The target is a bacterial type 2 Cache domain: MSPRAPEDAKAWVENAKQFYRSAGKRIALAEFTNPTGMFIQGEMYIYALNPKGTMLAHGVNEKYVGEEFIDLMDSDGKKFIKEIIDTANAKGAGWVEYKWYHPVTKEWLPKIAYFEKVDDLIIVSAVYKN

Starting antibody Fv (heavy H: and light L: chains, each numbered sequentially; target residues go unprefixed): VH: QVQLVQSGAEVKKPGASVKVSCKAFGYTSTNHGIHWVRQAPGQGLEWVGWINPKSGGTNYAQKFQGRVTMTRDTSISTAYMELSRLRSDDTAVYYCARSSSGIVGFGIWGQGTMVTVSS VL: DIQMTQSPSSVSASVGDRVTIACRASESIGRFLNWYQQRPGKAPQLLIYAVSSLQSGVPSRFSGSGSGTDFTLTINSLQPEDFATYYCQQTFGTPDTFGGGTKLEIK

Computed backbone of the complex, before any changes:
């Protein structure tokens, strides 16, 4: 699979936002969480948070759904969920870098994520850097 | 105060089913997932599965797939675990537990329900 | 499934001793590692979450460390109430899995 650019993460969030607008919250969150759904493409997936840091959808790990993650740290101790929430609440959208497990290499590698607040949802997608 | 209260001990014959309840007190039950963990006499802890009380979504350990069903009734803040086609090696204490957040482990546990399967 | 290997399976120690319990994951689990204490006849109680964070009410003589696949629970200056069984748990993968336990006995 060719390396993805940060703009691919932004485009993925835009696709998710468009689907949310047309299908409504319940259907969108279910589709974001579907591990074989339309929002899975290689290593790209969608996760969604409420403004307090509760996971509302997760394309890879459905048991995260319903749990609070505001204090989650990456492997370097970065509280990247808190950063997403604070920035989305203040500015509506932004970018964040953090390390996360890569399912192919099985290493914790740098990601760059785009996120955007839409109503009471914060929609996130990311690509691995490099 | 936050607590989980489970139904009482059960004695069952092989082939029967058991349904254990777990009632939540002192918090909004739909805000936290409920996990089920069992412990056979003298043995360690074994995760059985999980339910999201808001959505009803579940995940089960592969070992129990096809024999376990987790449900909930949000109107009475109660989660259930039903295990069918019981075997003697299902004899265990069954716990429900709540995570405190996605990064904090199981901070609240029910008192446990002993399920004894004997012929 | 992610396997959690805990060692030793039992340890005898005296009040005041320092005890170290090891836990190894079969693959990297990030910081999704918790420790529990279980007294006979009781439900487990959370001691440490996210590798090294103490649960509210847990004495400071308990500490956790490690990263990736190798983790350690340390009890400094063992007290009489610390004689129990200890379990590690990973919550990164599904299913959650526990170590086999370490029974801490009074010498």
């Amino acid at each position: 699979m060719s390396p993805r650019a940060p703009e691919d993460a932004k485009a993925w969030v835009e696709n998710a936002k468009q689907f949310y607008r047309s299908a409504g919250k319940r259907i969108a969150l279910a589709e974001f969480t579907n591990p074989t759904g339309m929002f899975i493409q290689g290593e790209m997936y969608i996760y969604a948070l409420n403004p307090k840091g509760t996971m509302l959808a997760h394309g890879v790990n459905e048991k995260y759904v319903g749990e609070e993650f505001i204090d989650l740290m990456d492997s370097d101790g970065k509280k990247f969920i808190k950063e997403i929430i604070d920035t989305a609440n203040a500015k509506g959208a932004g970018w964040v870098e953090y390390k996360w497990y890569h399912p192919v290499t099985k290493e914790w590698l740098p990601k760059i994520a785009y996120f955007e607040k839409v109503d009471d949802l914060i929609i996130v997608s990311a690509v691995y850097k490099n | 105060q936050v607590q989980l209260v489970q139904s009482g001990a059960e004695v069952k014959k092989p082939g029967a089913s058991v349904k254990v309840s777990c009632k939540a007190f002192g918090y909004t039950s739909t805000n936290h997932g409920i996990h089920w963990v069992r412990q056979a006499p003298g043995q360690g802890l074994e995760w059985v599965g999980w339910i999201n009380p808001k959505s009803g979504g579940t995940n089960y350990a592969q070992k129990f797939q096809g024999r376990v069903t987790m449900t909930r009734d949000t109107s009475i803040s109660t989660a259930y675990m039903e295990l069918s086609r019981l075997r003697s090696d299902d004899t265990a204490v069954y716990y429900c537990a709540r995570s405190s957040s996605g990064i904090v482990g199981f901070g609240i546990w029910g008192q446990g329900t002993m399920v004894t399967v004997s012929s | 499934d992610i396997q959690m290997t805990q060692s030793p399976s039992s340890v005898s120690a005296s009040v005041g001793d320092r005890v170290t319990i090891a836990c190894r994951a079969s693959e990297s689990i990030g910081r999704f590692l918790n420790w529990y204490q279980q007294r006979p006849g009781k439900a487990p109680q959370l001691l440490i979450y996210a590798v090294s964070s103490l649960q509210s009410g847990v004495p400071s003589r308990f500490s956790g460390s490690g990263s990736g696949t190798d983790f350690t629970l340390t009890i400094n200056s063992l007290q009489p109430e610390d004689f129990a069984t200890y379990y590690c748990q990973q919550t990164f993968g599904t299913p959650d899995t526990f170590g086999g336990g370490t029974k801490l006995e009074i010498k």

All structures and binding outcomes here are computed estimates, not measurements.

If H:Ile103 to Leu, L:Ser28 to Tyr and L:Thr94 to Asp were adopted, would they be worth keeping?

Prediction: No, binding declines sharply. H:Ile103 originally rests against Asp71 and Leu72, and L:Ser28 hydrogen-bonds to Trp108. The variant cannot be placed reliably, so the cause is unclear.

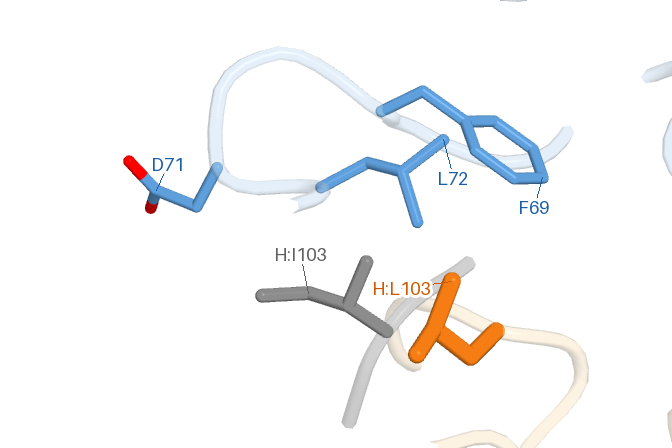
H:Ile103 to Leu (old side chain gray, new orange) beside the target's Phe69, Asp71 and Leu72 (blue). Here and below, any dashes link polar atoms that lie close in one sampled model; the text follows the consensus of the predictions, so the two can differ.

Does the design with L:Ile29 to Leu and L:Thr91 to Ser bind better or worse than the starting antibody?

Prediction: Neither; it is about the same, and the start remains the current lead. L:Leu29 still grazes Trp108. L:Ser91 keeps the hydrogen bond to Lys63, plausibly because that bond uses its backbone.

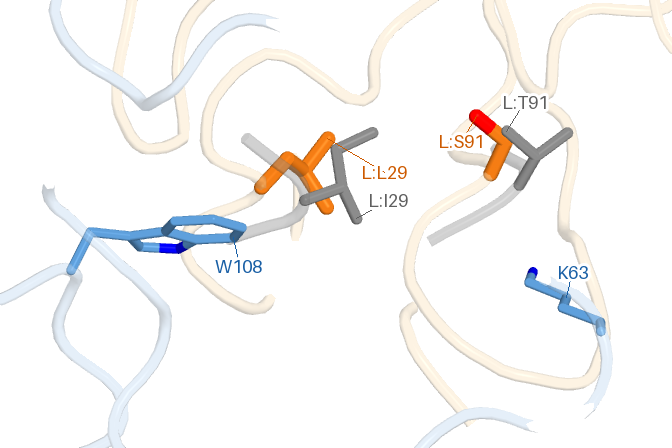
L:Thr91 to Ser and L:Ile29 to Leu, with Lys63 and Trp108.

Does the design with H:Trp50 to Tyr, L:Ser28 to Gly and L:Phe32 to Leu bind less well?

Prediction: Yes, far less well. No dependable complex emerges. Shrinking H:Trp50 against Glu62 and Lys63, and L:Phe32 against Leu72 and Trp100, may cost packing, but no substitution is tested alone.

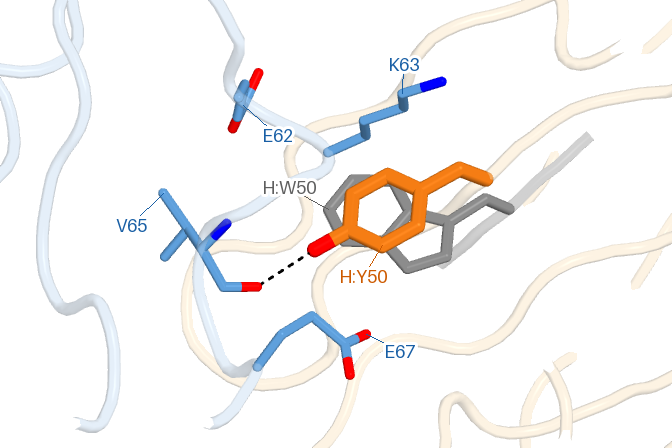
H:Trp50 to Tyr, with Glu62, Lys63, Val65 and Glu67.

Is the design with H:Val104 to Leu and L:Ile29 to Leu better, worse or the same?

Prediction: Better, and it becomes the current lead. H:Val104 makes no lasting contact, whereas the longer leucine reaches Lys63, Tyr64, Glu67 and Phe69. This added packing probably explains the gain, since L:Leu29 still only brushes Trp108 and already appears in a neutral pair.

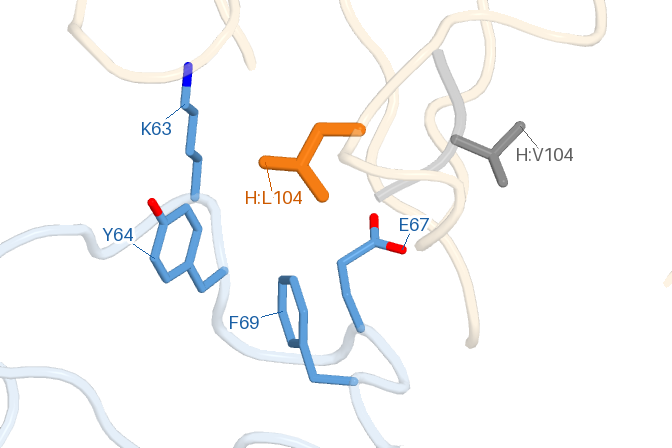
H:Val104 to Leu, with Lys63, Tyr64, Glu67 and Phe69, the old binder overlaid on the new pose.

Do H:Gly57 to Tyr, H:Gly102 to Ser and L:Arg31 to Phe compromise recognition?

Prediction: Yes, recognition suffers. L:Phe31 keeps arginine's contacts with Met73, Asp74 and Ser75 and adds Gly77, while the two new heavy-chain residues hardly engage. A nonpolar ring may suit this largely polar loop poorly.

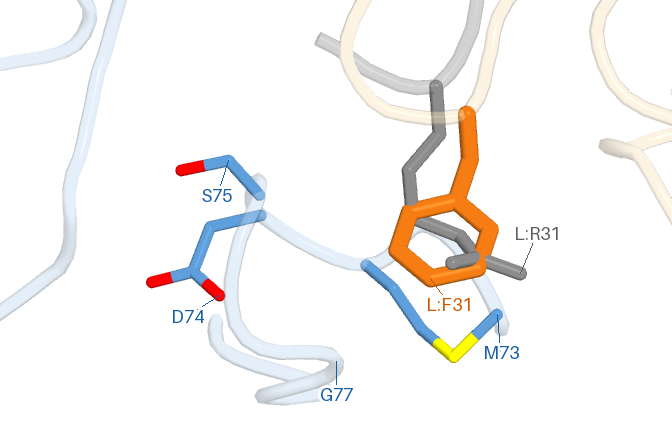
L:Arg31 to Phe, with Met73, Asp74, Ser75 and Gly77.

Would L:Phe32 to Arg, L:Phe92 to Thr and L:Asp96 to Thr be worth keeping?

Prediction: No, binding falls steeply, with no trustworthy placement. The substitutions remove two rings from the aromatic patch of Tyr64, Trp100, Tyr101 and Trp108, along with the salt bridge to Lys63. Their individual costs cannot be separated.

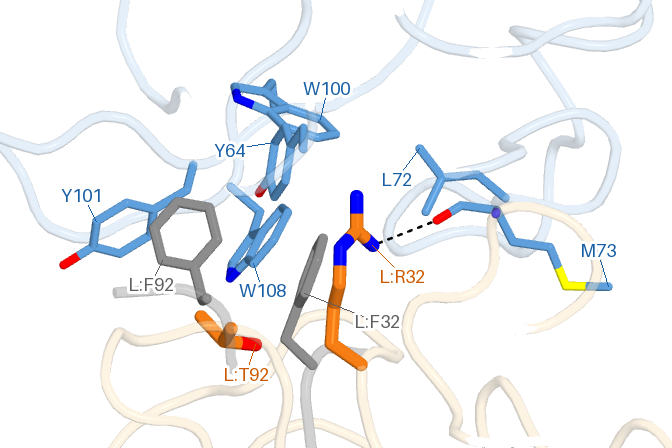
L:Phe32 to Arg and L:Phe92 to Thr, with Tyr64, Trp100, Tyr101 and Trp108.

Suppose you order the design with H:Gly102 to Ser, L:Phe92 to Gly and L:Pro95 to Ile. Does it bind better or worse?

Prediction: Better, and all three carry forward. L:Gly92 gives up packing on Trp100, Tyr101 and Trp108, L:Ile95 skims Lys63, and H:Ser102 has no stable partner. The benefit may be indirect: H:His35 now meets Lys63, H:Ser55 hydrogen-bonds to Glu62, and Glu67 bonds to the backbone of H:Ser101 instead of H:Gly33.

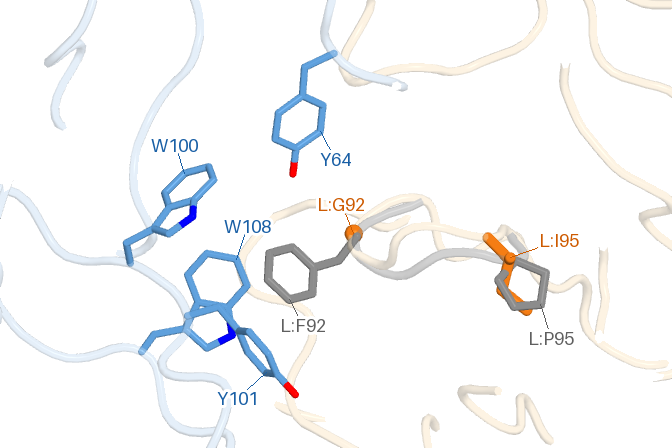
L:Phe92 to Gly and L:Pro95 to Ile, with Tyr64, Trp100, Tyr101 and Trp108.

Does the design with H:Gly57 to Tyr and L:Thr94 to Lys bind less well than the current lead?

Prediction: No, about as well, so the lead stays. H:Tyr57 gains packing against Glu62, while L:Lys94 loosens threonine's contact with Asn61. The effects may cancel.

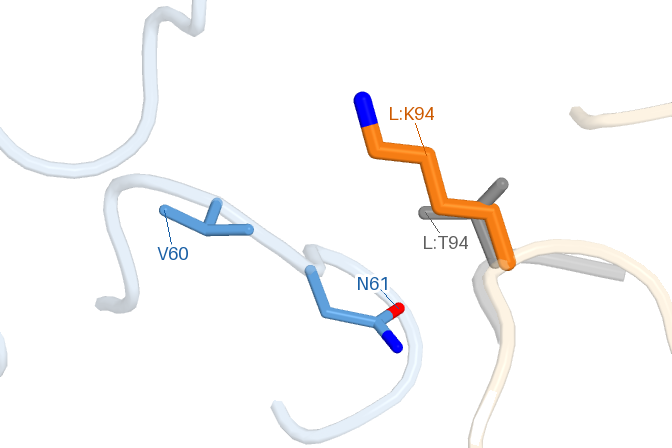
L:Thr94 to Lys, with Val60 and Asn61.

Is binding better, worse or the same with H:Asn31 to Leu, H:Trp50 to Gln and L:Glu27 to Leu?

Prediction: Far worse. L:Leu27 cannot form glutamate's hydrogen bond to Tyr101 or salt bridge to Lys106. H:Gln50 loses most of tryptophan's contact with Glu62 and Lys63, and H:Leu31, just grazing Gly66 and Glu67, seems to offer little compensation.

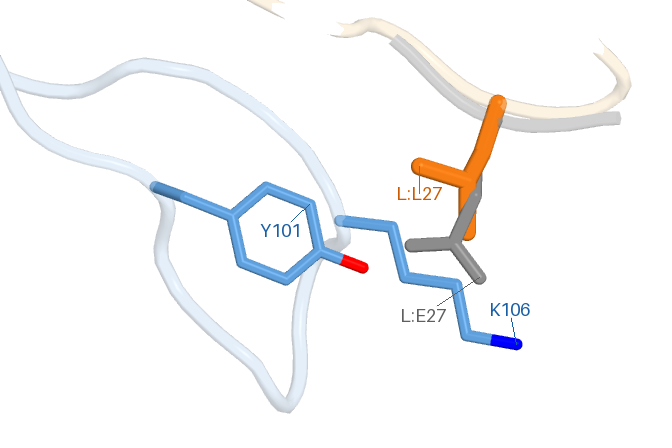
L:Glu27 to Leu, with Tyr101 and Lys106.

Do H:Ser55 to Asp, H:Leu104 to Lys and L:Asp96 to Asn compromise recognition?

Prediction: Yes, severely. H:Lys104 abandons leucine's packing site for a salt bridge with Asp71. Neutral L:Asn96 loses the bridge to Lys63, and H:Asp55 loses the bond to Glu62, perhaps through charge repulsion.

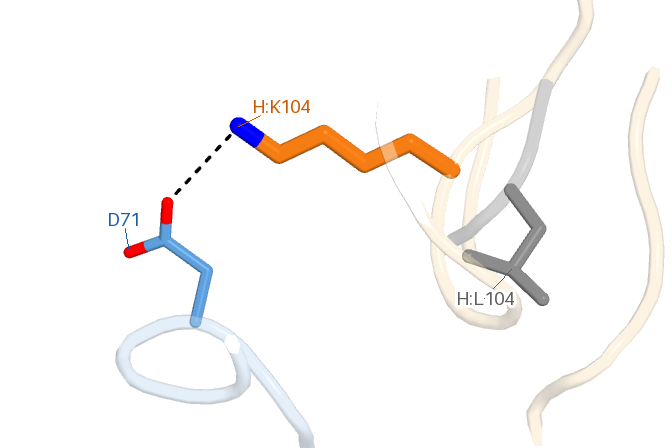
H:Leu104 to Lys, with Asp71, the old binder overlaid on the new pose.

If H:Lys54 to Tyr, H:Ser55 to Thr and L:Thr94 to Lys were adopted, would they be worth keeping?

Prediction: Yes, binding improves, making this the current lead. The substituted residues explain little: H:Thr55 retains the Glu62 bond, H:Tyr54 has no consistent contact, and L:Lys94 again eases off Asn61. The gain may come from new hydrogen bonds joining H:His32 to Glu67 and H:Asn52 to the Val65 backbone.

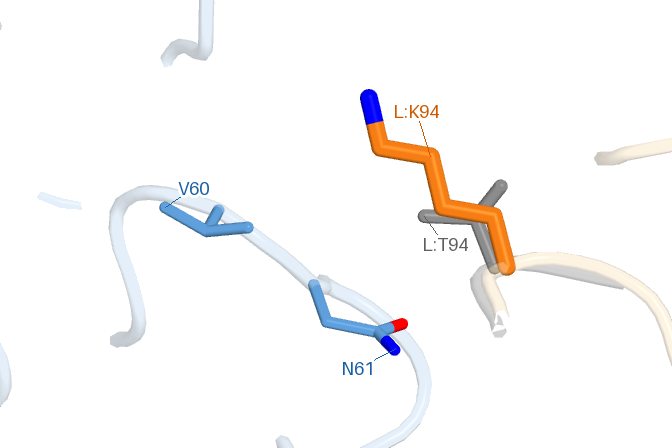
L:Thr94 to Lys beside Val60 and Asn61.

With H:Thr55 to Tyr, H:Ser101 to Lys and L:Glu27 to Tyr, does the antibody bind better or worse?

Prediction: Worse; binding drops. H:Tyr55 trades Glu62 for the target's Leu29, Ala30 and Thr33. H:Lys101 loses serine's bonds to Glu67 and Glu68, and L:Tyr27 touches Tyr101 without hydrogen-bonding. The H:His32 and H:Asn52 bonds also vanish, and these losses apparently outweigh the new contacts.

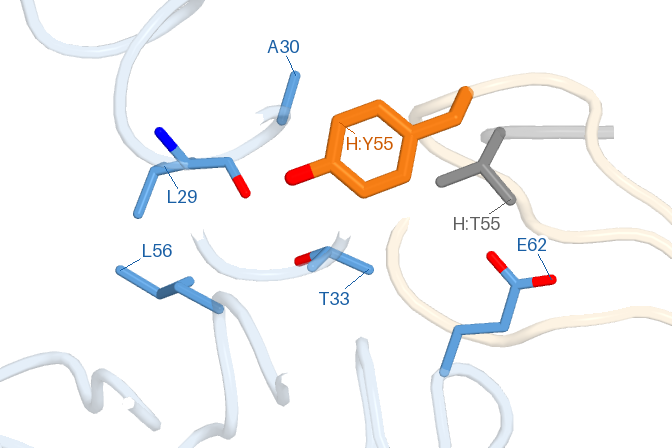
H:Thr55 to Tyr, with the target's Leu29, Ala30, Thr33 and Glu62.

Does the design with H:Asn31 to Tyr, L:Leu29 to Ile and L:Gly93 to Ser bind less well?

Prediction: Yes, much less well. H:Tyr31 sits more snugly on Val65 and Gly66, but the H:His32 and H:Asn52 bonds disappear, possibly displaced by its ring. L:Ser93 also loses glycine's backbone bond to Asn61.

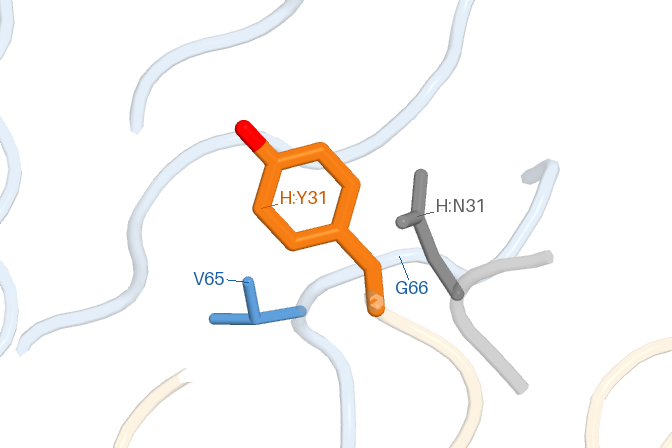
H:Asn31 to Tyr, with Val65 and Gly66.

Is the design with H:Trp50 to Asp, L:Arg31 to Asn and L:Lys94 to Tyr better, worse or the same?

Prediction: About the same, so the lead stays. H:Asp50 forfeits the packing on Glu62 and Lys63. However, L:Asn31 hydrogen-bonds to the backbone of Met73 and Asp74, and L:Tyr94 bonds to the Val60 backbone while lying against Val60 and Asn61. These gains may offset the missing tryptophan.

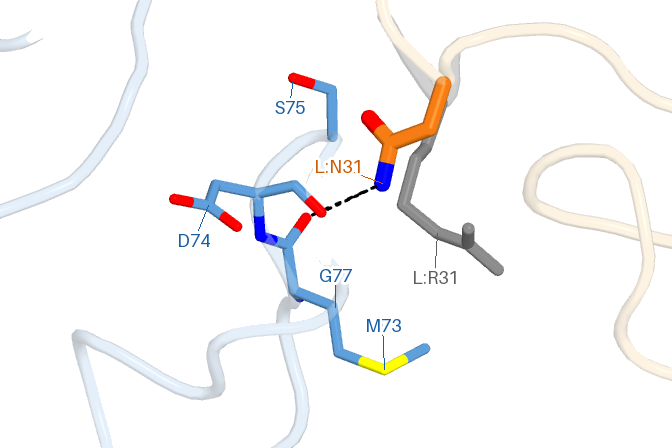
L:Arg31 to Asn, with Met73, Asp74, Ser75 and Gly77.

The best design, predicted to bind far better than the start, carries H:Tyr54, H:Thr55, H:Ser102, H:Leu104, L:Leu29, L:Gly92, L:Lys94 and L:Ile95: VH: QVQLVQSGAEVKKPGASVKVSCKAFGYTSTNHGIHWVRQAPGQGLEWVGWINPYTGGTNYAQKFQGRVTMTRDTSISTAYMELSRLRSDDTAVYYCARSSSSILGFGIWGQGTMVTVSS VL: DIQMTQSPSSVSASVGDRVTIACRASESLGRFLNWYQQRPGKAPQLLIYAVSSLQSGVPSRFSGSGSGTDFTLTINSLQPEDFATYYCQQTGGKIDTFGGGTKLEIK

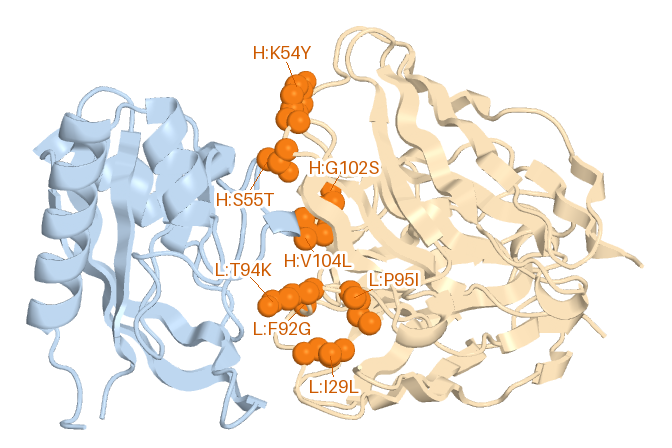
The final complex, with the target pale blue, the binder pale orange and side chains that differ from the start as orange spheres.

Because substitutions come in groups, the lessons for single positions are inferences. The predictions favor leucine at H:104 against Tyr64 and Phe69, an aromatic L:32 against Trp100 and Trp108, and acidic residues at L:96 and L:27 facing Lys63 and Lys106. They also favor small hydroxyl side chains at H:55 and H:101, within a hydrogen-bond network along Asn61 to Glu68 that includes H:His32, H:Asn52, H:Ser99 and L:Gly93.

L:Phe92 appears dispensable, and H:Trp50 may be replaceable when contacts are added elsewhere. The predictions disfavor designs that neutralize the two acids, put lysine at H:101 or H:104, or add bulky rings at H:31, H:55 or L:31, even when those rings gain contacts.